A nanobody interface with a DUF4911 domain-containing protein

The starting design is a nanobody that lies across a largely helical face of its target, a DUF4911 domain-containing protein from Deltaproteobacteria bacterium. All structures and effects on binding described here are computed, and none has been tested by experiment. Residues are numbered sequentially along each chain, not by an antibody scheme.

Target sequence: MESTVQYYRVDRRQIGFLKFILEACDGIVTMSTVDAGLGLISLKIPPGCEGEVTGIMKDLQKDIFMEPFDFRSCCPNI

Starting nanobody: EVQLVESGGGLVQAGGSLGLSCSASGLVSSIIATGWYRQAPGKQREFVARIFSRGHINYADTVKGRFTISRDNAKNTVYLQMNSLKPEDTAVYYCSSLTTDERRYWGQGTLVTVSS

The predicted pose of the binder on its target:
């Protein structure tokens, strides 16, 4: 079973609040701060929980500024 | 600060149905999510269902398709409709809310007993 990792850029002042909510969701997601100054976070999502986590993030996005972040390499695959 | 009061627990035969209510009072505008948890004797408390203030709903896999969470905002009440009940659903059911001040509040619990 493989976990999924998703990245978001969020309002850095609300990282703590977002962590509180996600940690209260009973193990369907683990949040880590990738870069606090940039508001960059990662979500590690167990298999089968992706839809639930996406729905939670869409709900929270109405009140917390956040956007998916694409960690595309700056070193293009030539 | 938020106060939560559960009601609706009782004894029901397997295959039956039961509805629980969770009434919130106090600073109800601070509530971000309200959910149901349950604890059977000698076991850890487990998540059952949750509804977020903007309407997103989560269910535990063990109750999907049998339980339905809903909300009446005018009454500040969250409901749990439990259908197709099984003896393993026997537990004390707790209502819990998460708030904007980063606190979690709990009700006193209501006992649901499912006889075979």
């Amino acid at each position: 079973m493989e976990s999924t990792v998703q990245y978001y850029r969020v309002d850095r002042r609300q990282i703590g609040f977002l962590k509180f909510i996600l940690e209260a969701c009973d193990g369907i997601v683990t949040m880590s701060t990738v870069d606090a100054g940039l508001g960059l976070i990662s979500l590690k999502i167990p298999p089968g929980c992706e839809g639930e986590v996406t729905g939670i993030m869409k709900d929270l996005q109405k009140d917390i500024f956040m956007e998916p972040f694409d960690f595309r390499s700056c070193c293009p695959n030539i | 600060e938020v106060q939560l009061v559960e009601s609706g627990g009782g004894l029901v035969q397997a295959g039956g149905s039961l509805g629980l209510s969770c009434s919130a009072s106090g600073l109800v505008s601070s509530i971000i999510a309200t959910g149901w948890y349950r604890q059977a004797p000698g076991k850890q408390r487990e998540f059952v269902a949750r509804i977020f203030s903007r309407g997103h709903i989560n269910y535990a896999d063990t109750v999907k398709g049998r339980f339905t969470i809903s909300r009446d905002n005018a009454k500040n009440t969250v409901y749990l409709q439990m259908n197709s009940l099984k003896p393993e659903d026997t537990a004390v059911y707790y209502c819990s809310s998460l708030t904007t001040d980063e606190r979690r509040y709990w009700g006193q619990g209501t006992l649901v007993t499912v006889s075979s």

The binder's I32 in CDR1 and L98 and E102 in CDR3 share a hydrophobic patch formed by target F17, F20, I21 and A24. CDR2 runs along the helix bearing target I56, D59 and D63. In the loop between these regions, target D26 meets the binder's R50 and its framework residues Y37 and F47. Each variant is made from, and compared with, the best design so far, called the template. Mutated positions always belong to the binder.

The first variant changes R to I at position 50, R to K at 54 and L to F at 98. The arginines form salt bridges with target D26 and D63 respectively, while the leucine rests on target F20, I21 and A24. The combination is predicted to be neutral, and the template stays. The pose differs, however: I50 meets target F71, K54 target D35, and F98 target F69 and F71. The result therefore says little about how these residues suit the original site.

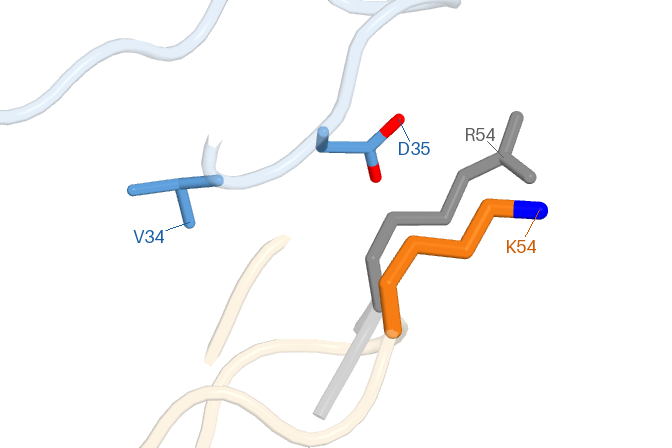
R to K at position 54 near target V34 and D35, with the old binder laid onto the new pose, the old side chain gray, the new one orange and target residues blue. Dashes in these pictures mark polar contacts in a single prediction; the text goes by what most predictions agree on, which may be fewer bonds.

The second variant changes F to Y at position 52 in CDR2, which lies against target I56 and D59, and E to M at 102, which touches target F17 and F20. It comes out far behind in the prediction, with no reliable placement on the target. The added hydroxyl may be hard to accommodate, but its effect cannot be separated from that of the methionine.

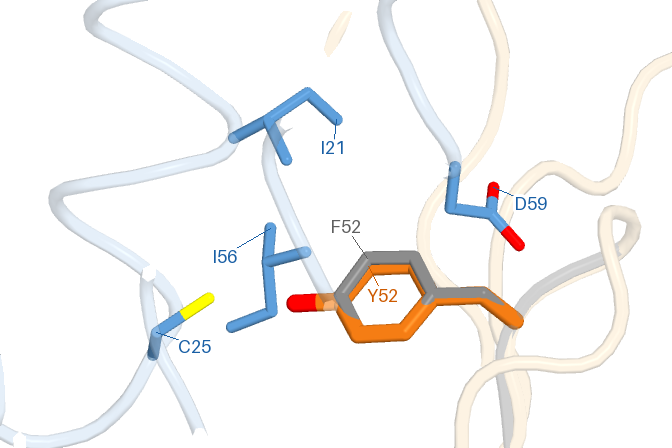
F to Y at position 52, overlaid on the template's pose near target I21, C25, I56 and D59.

Next come R to K at position 50, R to G at 54 and L to T at 98, replacing the partners of target D26, D63 and the hydrophobic patch. Together they are predicted to be strongly deleterious, and the pose becomes uncertain. Lysine keeps the charge but lacks arginine's hydrogen-bonding geometry, and threonine offers less nonpolar surface than leucine. Either could contribute.

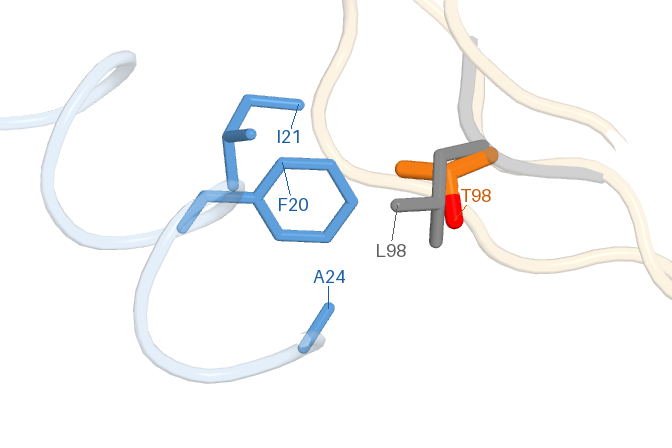
L to T at position 98, overlaid on the template's pose near target F20, I21 and A24.

The fourth variant pairs H to F at position 56 with N to L at 58, both in CDR2. The histidine lies along target G55, I56 and D59 and hydrogen-bonds to the backbone of target E52, while the asparagine touches target I56. The pair falls far behind in the prediction and has no dependable pose. Neither new side chain can form hydrogen bonds, which may matter beside an acidic helix.

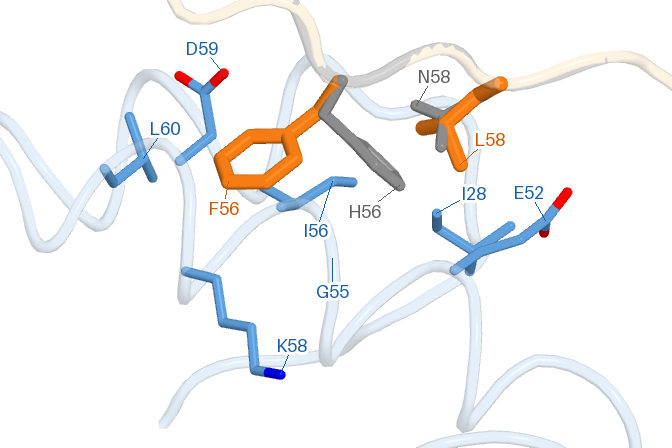
H to F at position 56 and N to L at 58, overlaid on the template's pose near target E52, G55, I56 and D59.

In the fifth variant, F to I at position 52 accompanies S to K at 53. The phenylalanine contacts target I56 and D59, and the serine only grazes the latter. The predicted effect is highly deleterious, leaving no trustworthy complex to inspect. Isoleucine branches close to the backbone and may fit poorly here, or the long lysine may disturb the loop.

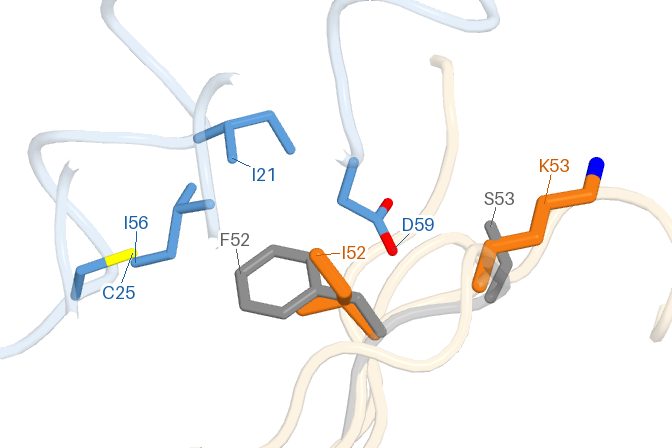
F to I at position 52 and S to K at 53, overlaid on the template's pose near target I21, C25, I56 and D59.

Two CDR3 mutations follow, L to G at position 98 and T to S at 100. The leucine covers target F20, I21 and A24, whereas the threonine hardly reaches target F17. This variant comes out far behind, and the prediction does not settle on a pose. Removing the leucine side chain is the likelier cause, since it would leave a gap over the hydrophobic patch.

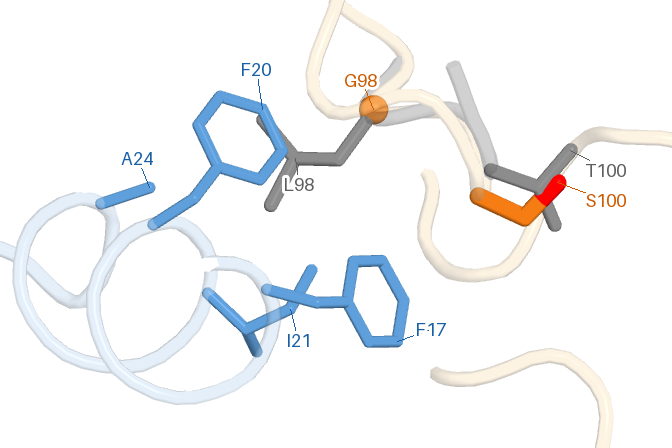
L to G at position 98 and T to S at 100, overlaid on the template's pose near target F17, F20, I21 and A24.

The seventh variant changes R to N at position 50, F to Q at 52 and R to L at 104. The original residues respectively pair with target D26, lie on target I56 and D59, and hydrogen-bond to the backbone of target A24. The set is predicted to be strongly deleterious, with no clear binding arrangement. It alters three separate points of attachment, so no single loss can be blamed.

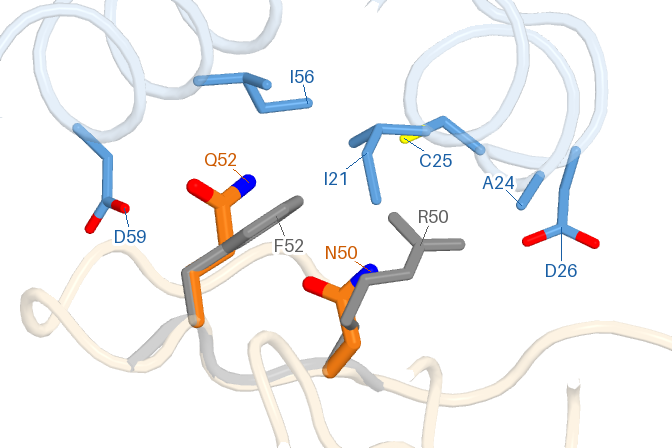
R to N at position 50 and F to Q at 52, overlaid on the template's pose near target C25, D26, I56 and D59.

The eighth variant combines I to Y at position 32, which contacts target F17 and I21, with F to M at 52, which contacts target I56 and D59. It comes out ahead in the prediction and becomes the template. Y32 keeps both contacts, reaches target L60 and hydrogen-bonds to target D63, while M52 lies against target D59. The tyrosine plausibly helps by spanning the two helices, and flexible methionine may make room for it, though neither is examined alone.

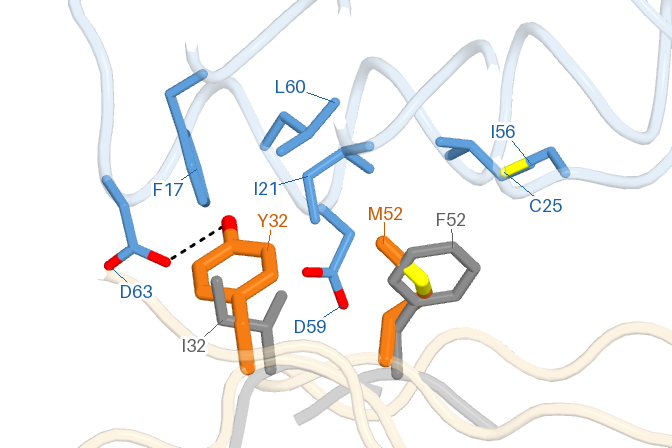
I to Y at position 32 and F to M at 52, with target F17, I21, I56, D59, L60 and D63.

The ninth variant changes H to Y at position 56, which lies on target G55, I56 and D59, and T to S at 100, at the fringe of target F17. The pair is predicted to be beneficial and is carried forward. Y56 adds contact with target E52 and a hydrogen bond to the backbone of target G51. M52 now also touches target I56 and L60, although Y32 loses its bond to target D63. Since S100 remains peripheral, the gain probably comes from the larger ring and its hydroxyl.

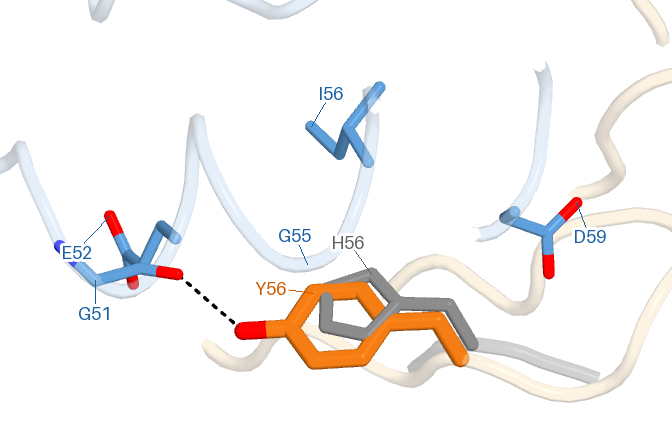
H to Y at position 56, with target G51, E52, G55, I56 and D59.

The tenth variant makes R to Y at position 50, the partner of target C25 and D26, and G to V at 55, whose backbone bonds to target D59. The prediction puts it far behind, without a credible pose. Tyrosine cannot form the salt bridge, and valine may strain a turn that suits glycine.

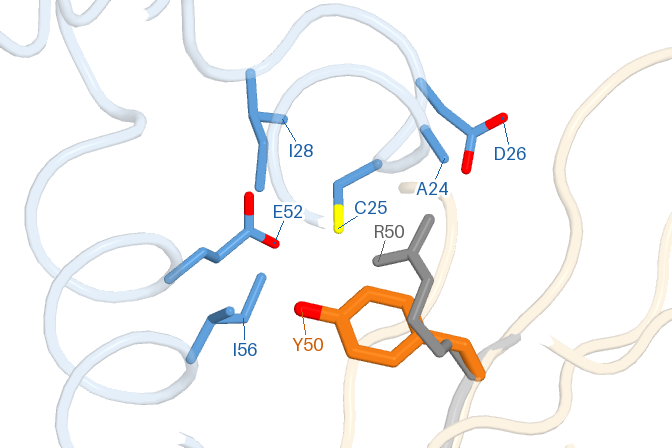
R to Y at position 50, overlaid on the template's pose near target C25, D26, E52 and I56.

Three mutations come next: R to G at position 54, N to G at 58 and E to K at 102. The arginine contacts target D59 and K62 and pairs with target D63. The asparagine brushes target E52 and I56, and the glutamate lies on target F17 and F20, bonding to the backbone of F17. The variant is predicted to be beneficial and becomes the template. G54 makes backbone hydrogen bonds to target D59 and K62, G58 makes little contact, K102 still covers both phenylalanines, and R50 gains a salt bridge to target E52. The glycines may let CDR2 settle closer, and lysine may suit the acidic target, but the credit cannot be divided.

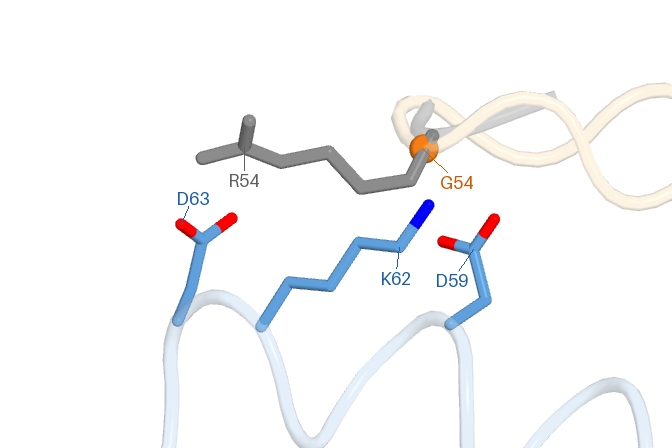
R to G at position 54, with target D59, K62 and D63.

The twelfth variant changes Y to H at position 56 and K to L at 102. In this template the tyrosine lies along the helix and hydrogen-bonds to target E52, while the lysine rests on target F17 and F20. The pair comes out far behind in the prediction. H56 loses that bond and its packing against target D59, whereas L102 retains both contacts. This fits a preference for tyrosine at 56, although losing the charge at 102 may also count.

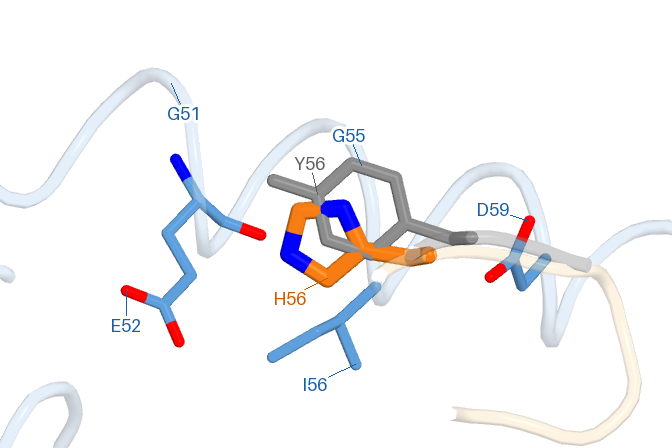
Y to H at position 56, with target G51, E52, G55, I56 and D59.

Another variant pairs G to L at position 54, whose backbone bonds to target D59 and K62, with L to K at 98, over target F20, I21 and A24. A large deleterious effect is predicted, and the binder cannot be placed with confidence. Position 54 has already accommodated a large arginine, so burying a charge in the hydrophobic patch seems the stronger explanation.

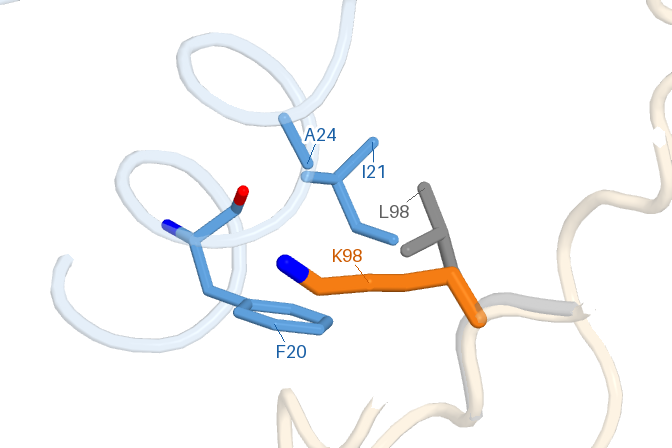
L to K at position 98, overlaid on the template's pose near target F20, I21 and A24.

The fourteenth variant changes Y to S at position 56, K to V at 102 and R to Y at 103. The tyrosine covers target E52, G55, I56 and D59, the lysine covers target F17 and F20, and the arginine skims F20. It lands far behind in the prediction, with its orientation unresolved. Serine and valine probably offer too little surface to replace the longer side chains.

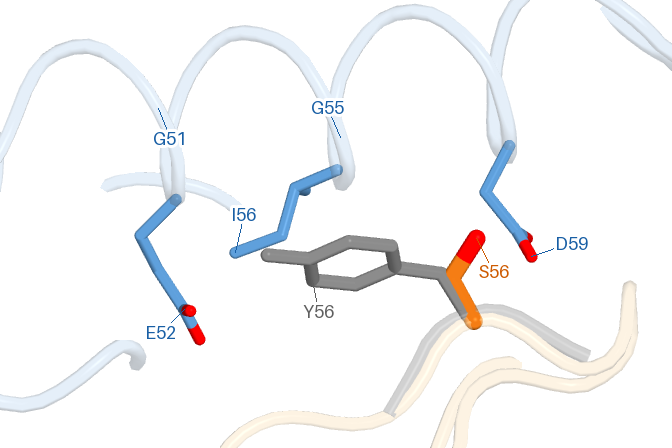
Y to S at position 56, overlaid on the template's pose near target E52, G55, I56 and D59.

Next, R to H at position 50 is combined with G to Y at 58. The arginine bridges target D26 and E52, and the glycine only just reaches E52. These mutations are predicted to be strongly deleterious. H50 merely grazes target A24, the binder's Y37 loses target D26, and M52 loses target I56. Y58 contacts target I28 and E52, and the binder's Y32 and K64 regain bonds to target D63 and E52 respectively. These gains apparently cannot offset the disruption around target D26.

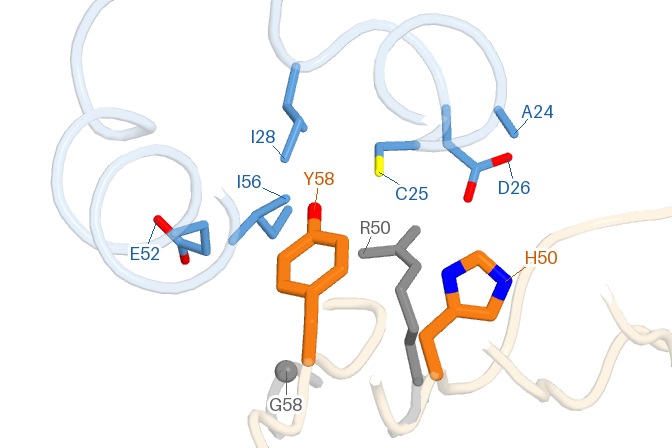
R to H at position 50 and G to Y at 58, with target A24, D26, I28 and E52.

The sixteenth variant changes Y to F at position 56 and R to Y at 104, where the side chains hydrogen-bond to target E52 and the backbone of target A24 respectively. It comes out far behind in the prediction and yields no reliable pose. The ring at 56 may need a polar group, but the loss of the arginine could equally be responsible.

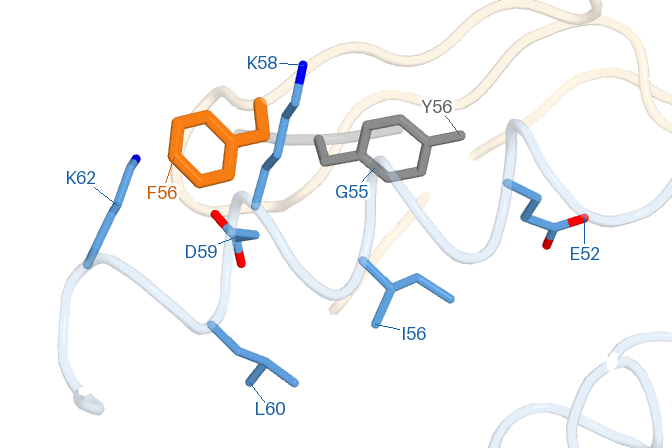
Y to F at position 56, with target E52, G55, I56 and D59.

The seventeenth variant makes Y to R at position 32, M to S at 52 and R to S at 103. The tyrosine contacts target F17 and L60, the methionine target I56, D59 and L60, and the arginine the edge of target F20. The changes are predicted to be highly deleterious, and no convincing complex emerges. A charge at 32 and a short polar residue at 52 would probably leave the nonpolar surface between the helices poorly covered.

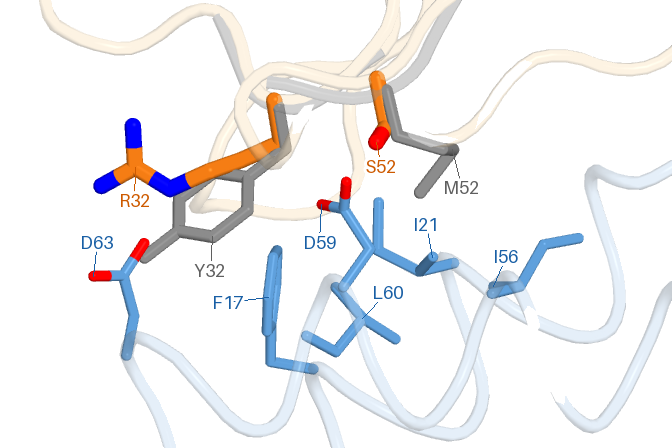
Y to R at position 32 and M to S at 52, overlaid on the template's pose near target F17, I21, I56 and L60.

The eighteenth variant changes S to P at position 53, which lightly touches target D59 and D63, and I to K at 57, which has no consistent target contact. It comes out ahead in the prediction, and both mutations are kept. Neither new residue adds contacts. Elsewhere, Y32 regains target I21 and R50 bonds to the backbone of target C25, while M52 loses target L60. Proline may stiffen CDR2 in a useful shape, but the contacts alone do not explain the gain.

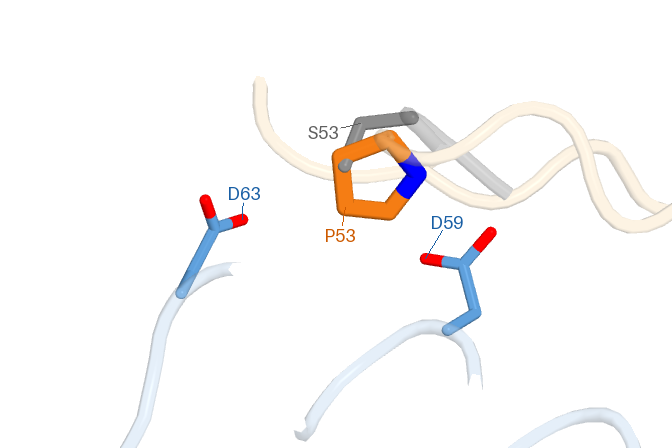
S to P at position 53, with target D59 and D63.

This variant is the best overall, with a confidently modeled interface, and comes out far ahead of the starting design in the prediction. Its new residues are Y32, M52, P53, G54, Y56, K57, G58, S100 and K102.

Final nanobody: EVQLVESGGGLVQAGGSLGLSCSASGLVSSIYATGWYRQAPGKQREFVARIMPGGYKGYADTVKGRFTISRDNAKNTVYLQMNSLKPEDTAVYYCSSLTSDKRRYWGQGTLVTVSS

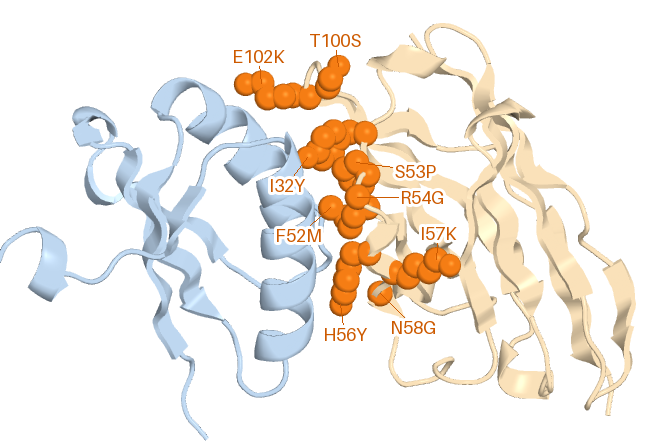
The whole final complex, with the target pale blue, the binder pale orange and side chains that differ from the start as orange spheres.

Because mutations always come in groups, the preferences at individual positions remain inferences. Over the patch of target F17, F20, I21 and A24, the predictions favor leucine at binder position 98, a long side chain such as lysine at 102, and tyrosine at 32 reaching toward target L60 and D63. At the target's loop, they favor arginine at 50, bridging target D26 and E52 with support from the binder's Y37 and F47, and arginine at 104 bonding to the backbone of target A24. Along the helix bearing target I56 and D59, they favor flexible, nonpolar methionine at 52, a hydroxyl-bearing ring at 56, and glycines at 54 and 55 whose backbones bond to the target. For this pose, they argue against small or charged residues at 98, short polar residues at 52, replacing either arginine, and removing the ring or its polar group at 56.